A histidine in the middle of a helix marked this site on a GNAT superfamily N-acetyltransferase from Propionibacteriales. Small and nonpolar side chains surrounded it, and an arginine and a phenylalanine lay on a neighboring helix. The binder was a 63-residue minibinder with two helices. Nothing was measured in the lab: all structures were computed, and each effect was judged from the predicted interface.

Target sequence, possibly one domain of the enzyme: MTSPSKSLSAAIRVAKPADIPPLSELNAGLFAEDAGTRDPFVAAEWPGRDTYVAELVADGRRNVAFVADVDGAAVGYLVGRLQDAGDFRPVVTAVLESMYVRPDRRDAGVGTALVHTFLAWANESGAGRVSVNAYCANTGAIRFYERFGLRSKTVTLDMAM

Starting binder: FSEEMQELLEKYPEKMLEAEREYDEAAKGEDFTEEDEEYFDQIFEKMNKEFMKEVKQYSKEQQ

Predicted starting complex, target first:
Amino acid sequence: MTSPSKSLSAAIRVAKPADIPPLSELNAGLFAEDAGTRDPFVAAEWPGRDTYVAELVADGRRNVAFVADVDGAAVGYLVGRLQDAGDFRPVVTAVLESMYVRPDRRDAGVGTALVHTFLAWANESGAGRVSVNAYCANTGAIRFYERFGLRSKTVTLDMAM
Amino acid sequence: FSEEMQELLEKYPEKMLEAEREYDEAAKGEDFTEEDEEYFDQIFEKMNKEFMKEVKQYSKEQQ
């Protein structure tokens, strides 16, 4: 490779077994941000995270996990999932299940690179539709996704019993 | 992914990041208008359309 590029500091790649520990840490960061402020029903710490992450890495058929790598360190990730076509929605949907970028690496294009990679994966997987859920309060995430052409379609309403 | 797809996945995040930086800088100004917002939205839409067009073209060449 010629001189290192300064255009994008992260390399996006498919997760490997060696990525399981850093992916678990990134996933823990996502849940920590969501749990106390965005969804009171989500646990910030939950058993089985390491097993869940390992299964994502091992199962490439229905899921994909992308890692954003900067100098050998995982600074972000994205999990995608295929949702089969059904009777009333006859199109394969690629769902952006989760994405997290370390706070100190945001605004450097990592999230954009992850999403572009996800969109390419969605197309290669035969998806005719892409979707993501975002908390209504997370206006930054919603604005970010809208830059890729995603638009709000539905809203989830809930209440405590 | 092929080498061509990898080049796309390196090129487009950089293009979008540059546009995002221009938007952020312009939005700091007191006179940033709704028309300025729409101008940047059109820039992002154009980049997304170009990106997906190239991705789909690569996918057709693989079939």

Each variant was built on the best design so far, called the template, and compared with it. All substitutions were in the binder.

If tested, leucine 9 to arginine was expected to come out behind the template. On the binder's first helix, Leu9 had rested against the target's His116 and Thr117. With arginine, the model could not place the binder reliably. A long, charged side chain probably suited this snug spot poorly, and leucine stayed.

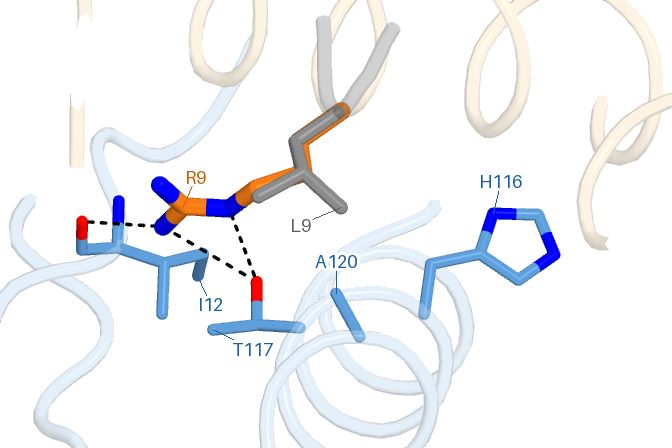
Leucine 9 to arginine near target Ile12, His116, Thr117 and Ala120, with the old side chain gray, the new one orange and target residues blue. Dashes in these pictures mark polar contacts in a single prediction; the description keeps to bonds found in a majority of the models.

The model said that glutamate 20 to serine left the interface about as strong as before. Glu20, further along the first helix, had lain against the target's Arg147 and formed a salt bridge with it. Serine offered a hydrogen bond instead, while binder Met16 gained contact with Arg147 and binder Phe1 with the target's Thr117. The negative charge appeared dispensable, but the template was unchanged.

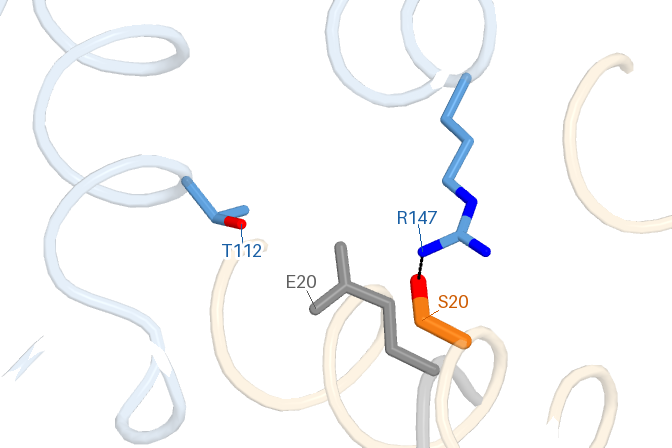
Glutamate 20 to serine, with target Thr112 and Arg147.

Modeling suggested that, with glutamate 14 to histidine, the binder retained its affinity. Glu14, in the first helix, had only grazed the target's Ser7, whereas the histidine ring settled against the target's Leu8. This peripheral contact seemed to add little, and it was not carried forward.

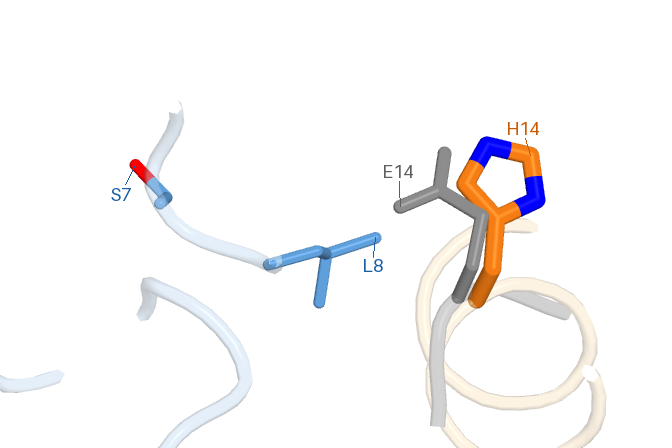
Glutamate 14 to histidine, with target Ser7 and Leu8.

For glutamate 37 to proline, the model's output was impaired binding. Glu37, early in the second helix, had formed a salt bridge with the target's Arg143, and the variant yielded no dependable complex. Proline removed both the charge and a backbone hydrogen-bond donor, so either the lost pairing or a disturbed helix could have been responsible.

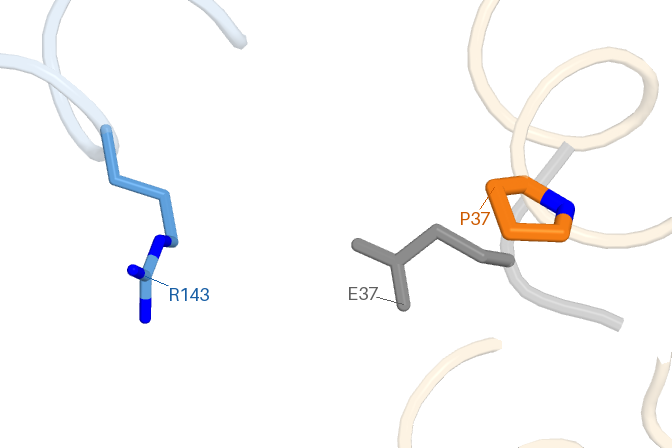
Glutamate 37 to proline, with target Arg143.

Leucine 9 to isoleucine, glutamate 20 to serine and serine 59 to asparagine were assessed together, and the predicted verdict was a loss. Leu9 had contacted the target's His116 and Thr117, Glu20 had paired with its Arg147, and Ser59, late in the second helix, had brushed its Asn123 and Glu124. No trustworthy arrangement emerged for the variant. Serine 20 had been tolerated alone, but the blame could not be assigned to any one substitution.

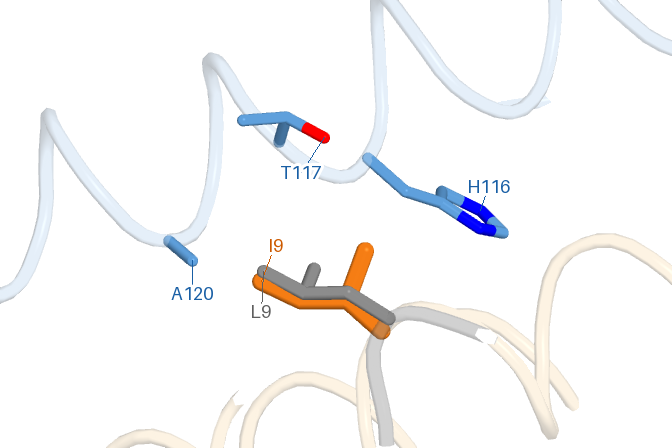
Leucine 9 to isoleucine, with target His116, Thr117 and Ala120.

Phenylalanine 1 to methionine was expected to finish ahead of the template in a test. Phe1, in the loop at the binder's N-terminus, had leaned on the target's Ala120 and Trp121. Methionine made no lasting contact, although binder Glu14 now reached the target's Leu8. The contacts did not readily explain the gain. This variant became the template.

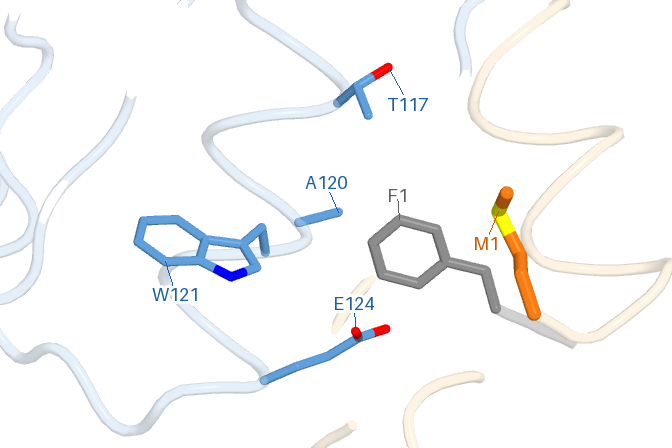
Phenylalanine 1 to methionine, with target Thr117, Ala120, Trp121 and Glu124.

According to the model, glutamate 61 to tyrosine left the interface intact. Neither side chain engaged the target consistently from this position near the end of the second helix, so the aromatic ring presumably had nothing to bury itself against. Glutamate was kept.

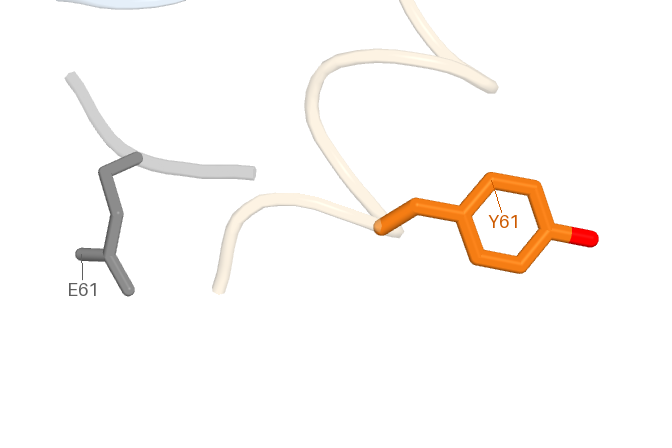
Glutamate 61 to tyrosine, with the old binder laid onto the new pose and no target residue close enough to be drawn.

Modeling indicated that, with phenylalanine 44 to leucine, the binder lost a great deal of affinity. Both side chains lay against the target's Arg147 from the second helix. In the variant, binder Asp41 and Glu45 formed salt bridges with target Arg143 and Arg151, respectively, and binder Met52 touched target Leu119, while binder Leu17 lost target Gly109. An aromatic face can attract arginine's charged group in a way that leucine cannot. That may have been the missing interaction, and the new salt bridges did not make up the loss.

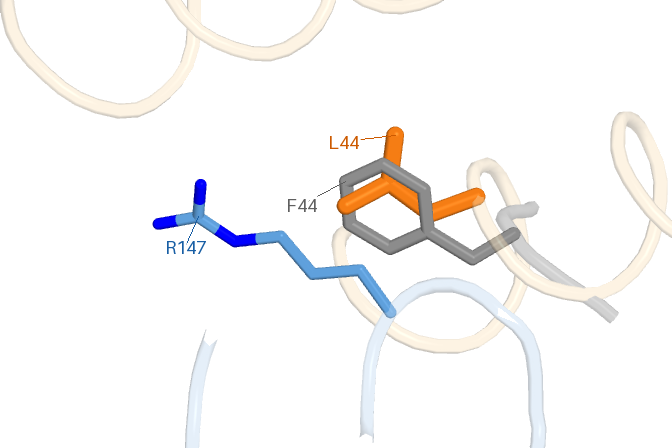
Phenylalanine 44 to leucine, with target Arg147.

The prediction for methionine 5 to phenylalanine was severely impaired binding. Met5, early in the first helix, had only skimmed the target's Ala120 and Glu124, yet its replacement left the binder without a credible placement. A rigid ring may have crowded a space that flexible methionine could adapt to, either at the interface or within the binder.

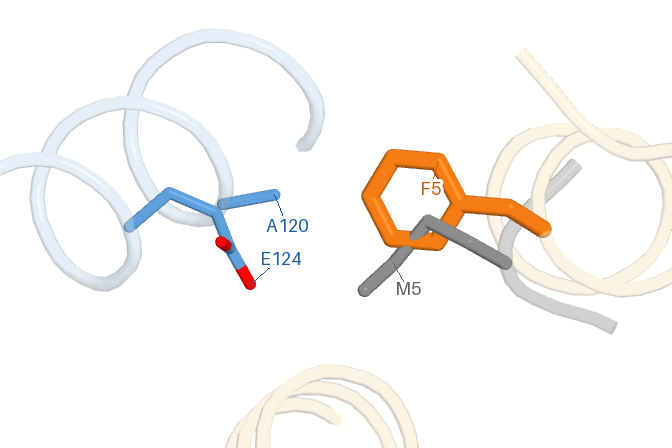
Methionine 5 to phenylalanine, with target Ala120 and Glu124.

The computed verdict on proline 13 to threonine was a gain. Pro13, within the first helix, had sat against the target's Thr112, Ala113 and His116. Threonine kept the first two contacts, added the target's Leu8 and hydrogen-bonded to His116. Binder Met5 also closed onto target Ala120, while binder Glu14 let go of Leu8. Threonine plausibly helped by giving the histidine a polar partner while staying compact, and removing proline may have eased the helix. The substitution entered the template.

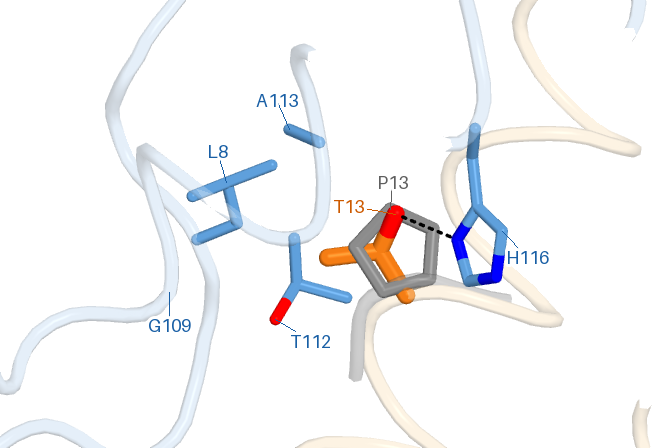
Proline 13 to threonine, with target Leu8, Gly109, Thr112, Ala113 and His116.

If tested, the combination of tyrosine 12 to arginine, glutamate 20 to aspartate and valine 55 to phenylalanine was expected to fall far behind the template. Tyr12 had been at the fringe of the target's His116, Glu20 had paired with its Arg147, and Val55, on the second helix, had fitted against its Ala120 and Asn123. The model found no convincing complex. Excess bulk at 55 was one possible cause, but the new charge at 12 and the shorter acid at 20 could not be excluded.

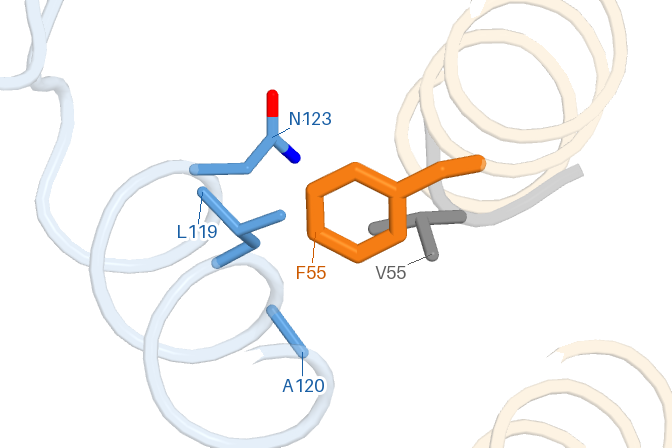
Valine 55 to phenylalanine, with target Leu119, Ala120 and Asn123.

The model said that phenylalanine 51 to proline greatly weakened the interface. Phe51 had covered the target's His116 and Leu119 from the middle of the second helix, and with proline the binder's position became uncertain. The substitution removed a broad nonpolar surface and probably strained the helix too, so the two effects could not be separated.

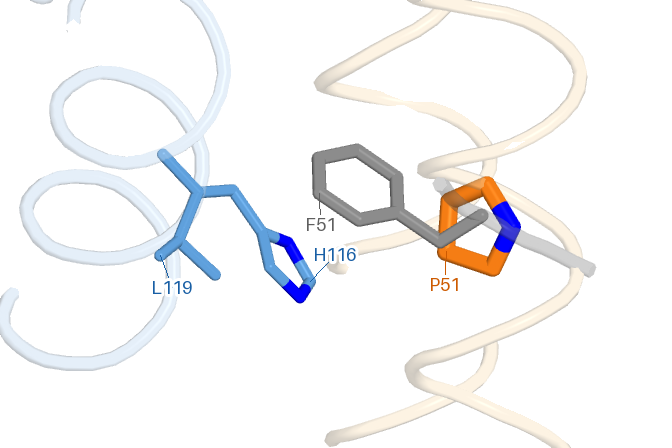
Phenylalanine 51 to proline, with target His116 and Leu119.

Modeling suggested that, with leucine 17 to threonine, arginine 21 to glutamine and serine 59 to asparagine, the binder gained affinity. Leu17 had touched Ala108 and Gly109 in a target loop, and the smaller threonine kept only Gly109. Arg21 had lightly met the target's Lys6, and glutamine lightly met both Lys6 and Asp107. Ser59 by now hydrogen-bonded to the target's Asn123, and asparagine preserved that bond while adding contact with Glu124. Less positive charge near the lysine or the longer reach at 59 might have helped, though no variant isolated either. All three were carried forward.

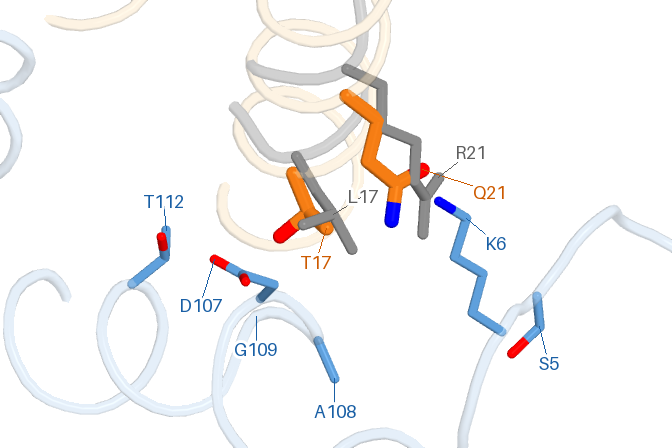
Leucine 17 to threonine and arginine 21 to glutamine, with target Ser5, Lys6, Asp107, Ala108, Gly109 and Thr112.

For leucine 9 to valine, glutamate 20 to leucine and lysine 56 to isoleucine, the model returned essentially unaltered binding. Valine kept the target's His116 but lost its Thr117, which binder Met1 picked up. Leu20 still lay against target Arg147 but gave up the hydrogen bond that Glu20 now made to target Thr112, while binder Tyr23 gained a hydrogen bond and close contact with Arg147. Position 56 stayed at the margin of target Asn123. Neighboring residues may have offset the losses, and the template stood.

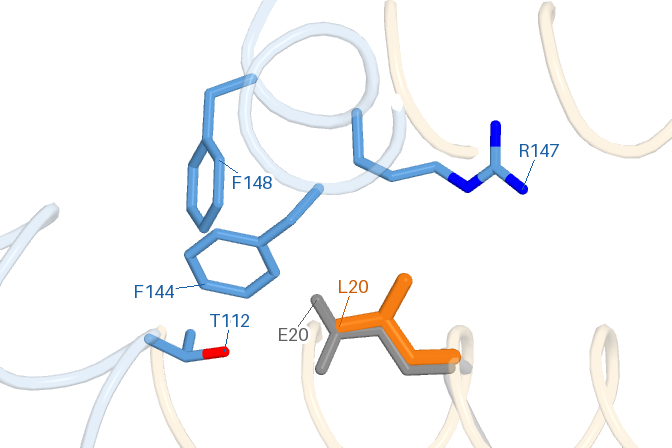
Glutamate 20 to leucine, with target Thr112, Phe144, Arg147 and Phe148.

Leucine 9 to isoleucine, assessed alone, drew a predicted verdict of neutral. Of leucine's two target partners, isoleucine kept Thr117 and lost His116, and binder Met52 gained contact with target Leu119. A similar nonpolar side chain evidently sufficed here. The earlier loss involving isoleucine may therefore have reflected the combination or the older template. Leucine was retained.

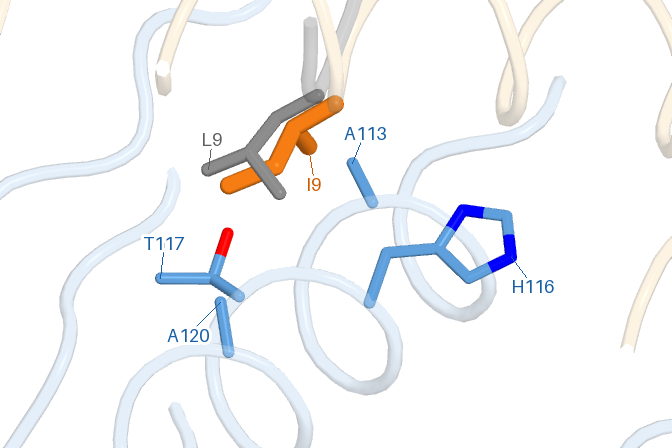
Leucine 9 to isoleucine, with target Ala113, His116, Thr117 and Ala120.

A variant with leucine 9 to glycine, phenylalanine 51 to leucine and lysine 56 to aspartate was expected to trail the template by a wide margin. Leu9 and Phe51 had both contacted the target's His116, along with its Thr117 and Leu119 respectively, while Lys56 had scarcely reached its Asn123. No reliable complex was obtained. Stripping nonpolar cover from around the histidine was a plausible cause, though glycine's flexibility or the charge reversal could also have contributed.

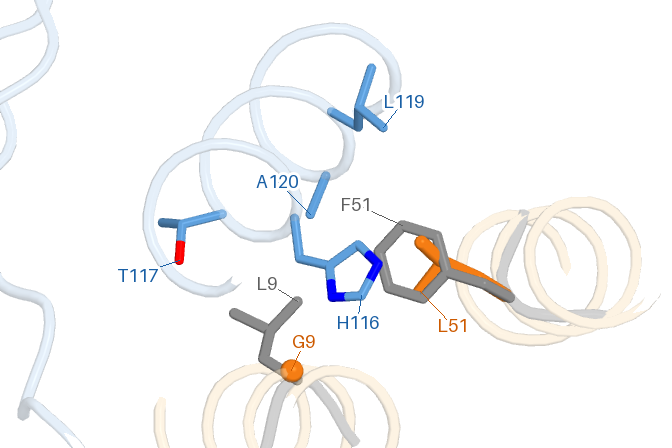
Leucine 9 to glycine and phenylalanine 51 to leucine, with the variant laid onto the earlier design's pose beside target His116, Thr117, Leu119 and Ala120.

The best design overall carried phenylalanine 1 to methionine, proline 13 to threonine, leucine 17 to threonine, arginine 21 to glutamine and serine 59 to asparagine. It was predicted to bind far better than the starting design, and its interface was modeled with confidence.

Final binder: MSEEMQELLEKYTEKMTEAEQEYDEAAKGEDFTEEDEEYFDQIFEKMNKEFMKEVKQYNKEQQ

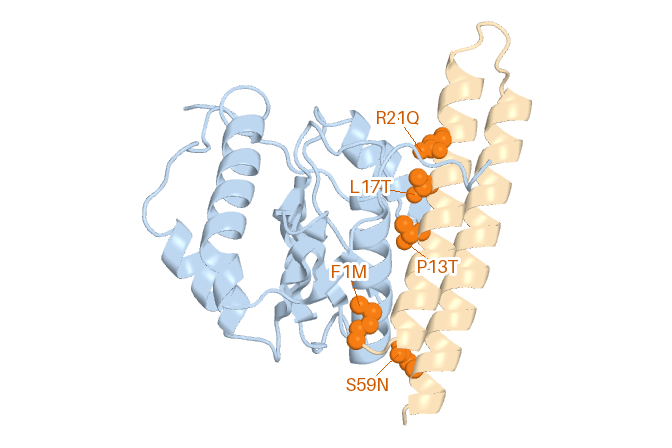
The whole final complex, with the target pale blue, the binder pale orange and side chains that differ from the start as orange spheres.

The predictions favored a binder that surrounded the target's His116 with nonpolar side chains and offered it a hydrogen bond. That meant a branched aliphatic residue at binder position 9, threonine at 13 and phenylalanine at 51, with Met16 bridging to the target's Thr112 and Phe148. At the target's Arg147, they favored an aromatic ring at binder position 44. Binder Asp24 supplied a salt bridge there in the final design, while position 20 tolerated uncharged residues. Binder Asn48 hydrogen-bonded to the backbone of target Arg147 and Phe148, although positions 16, 24 and 48 were never varied.

Toward the target's Ala120 and Asn123, the favored design kept flexible Met5 and compact Val55, with a hydrogen-bonding side chain at 59. The predictions disfavored arginine at 9, phenylalanine at 5, leucine at 44 and proline at helical positions 13, 37 and 51. Less certainly, because they were tried only in combinations, glycine at 9, leucine at 51 and phenylalanine at 55 also looked like choices to avoid.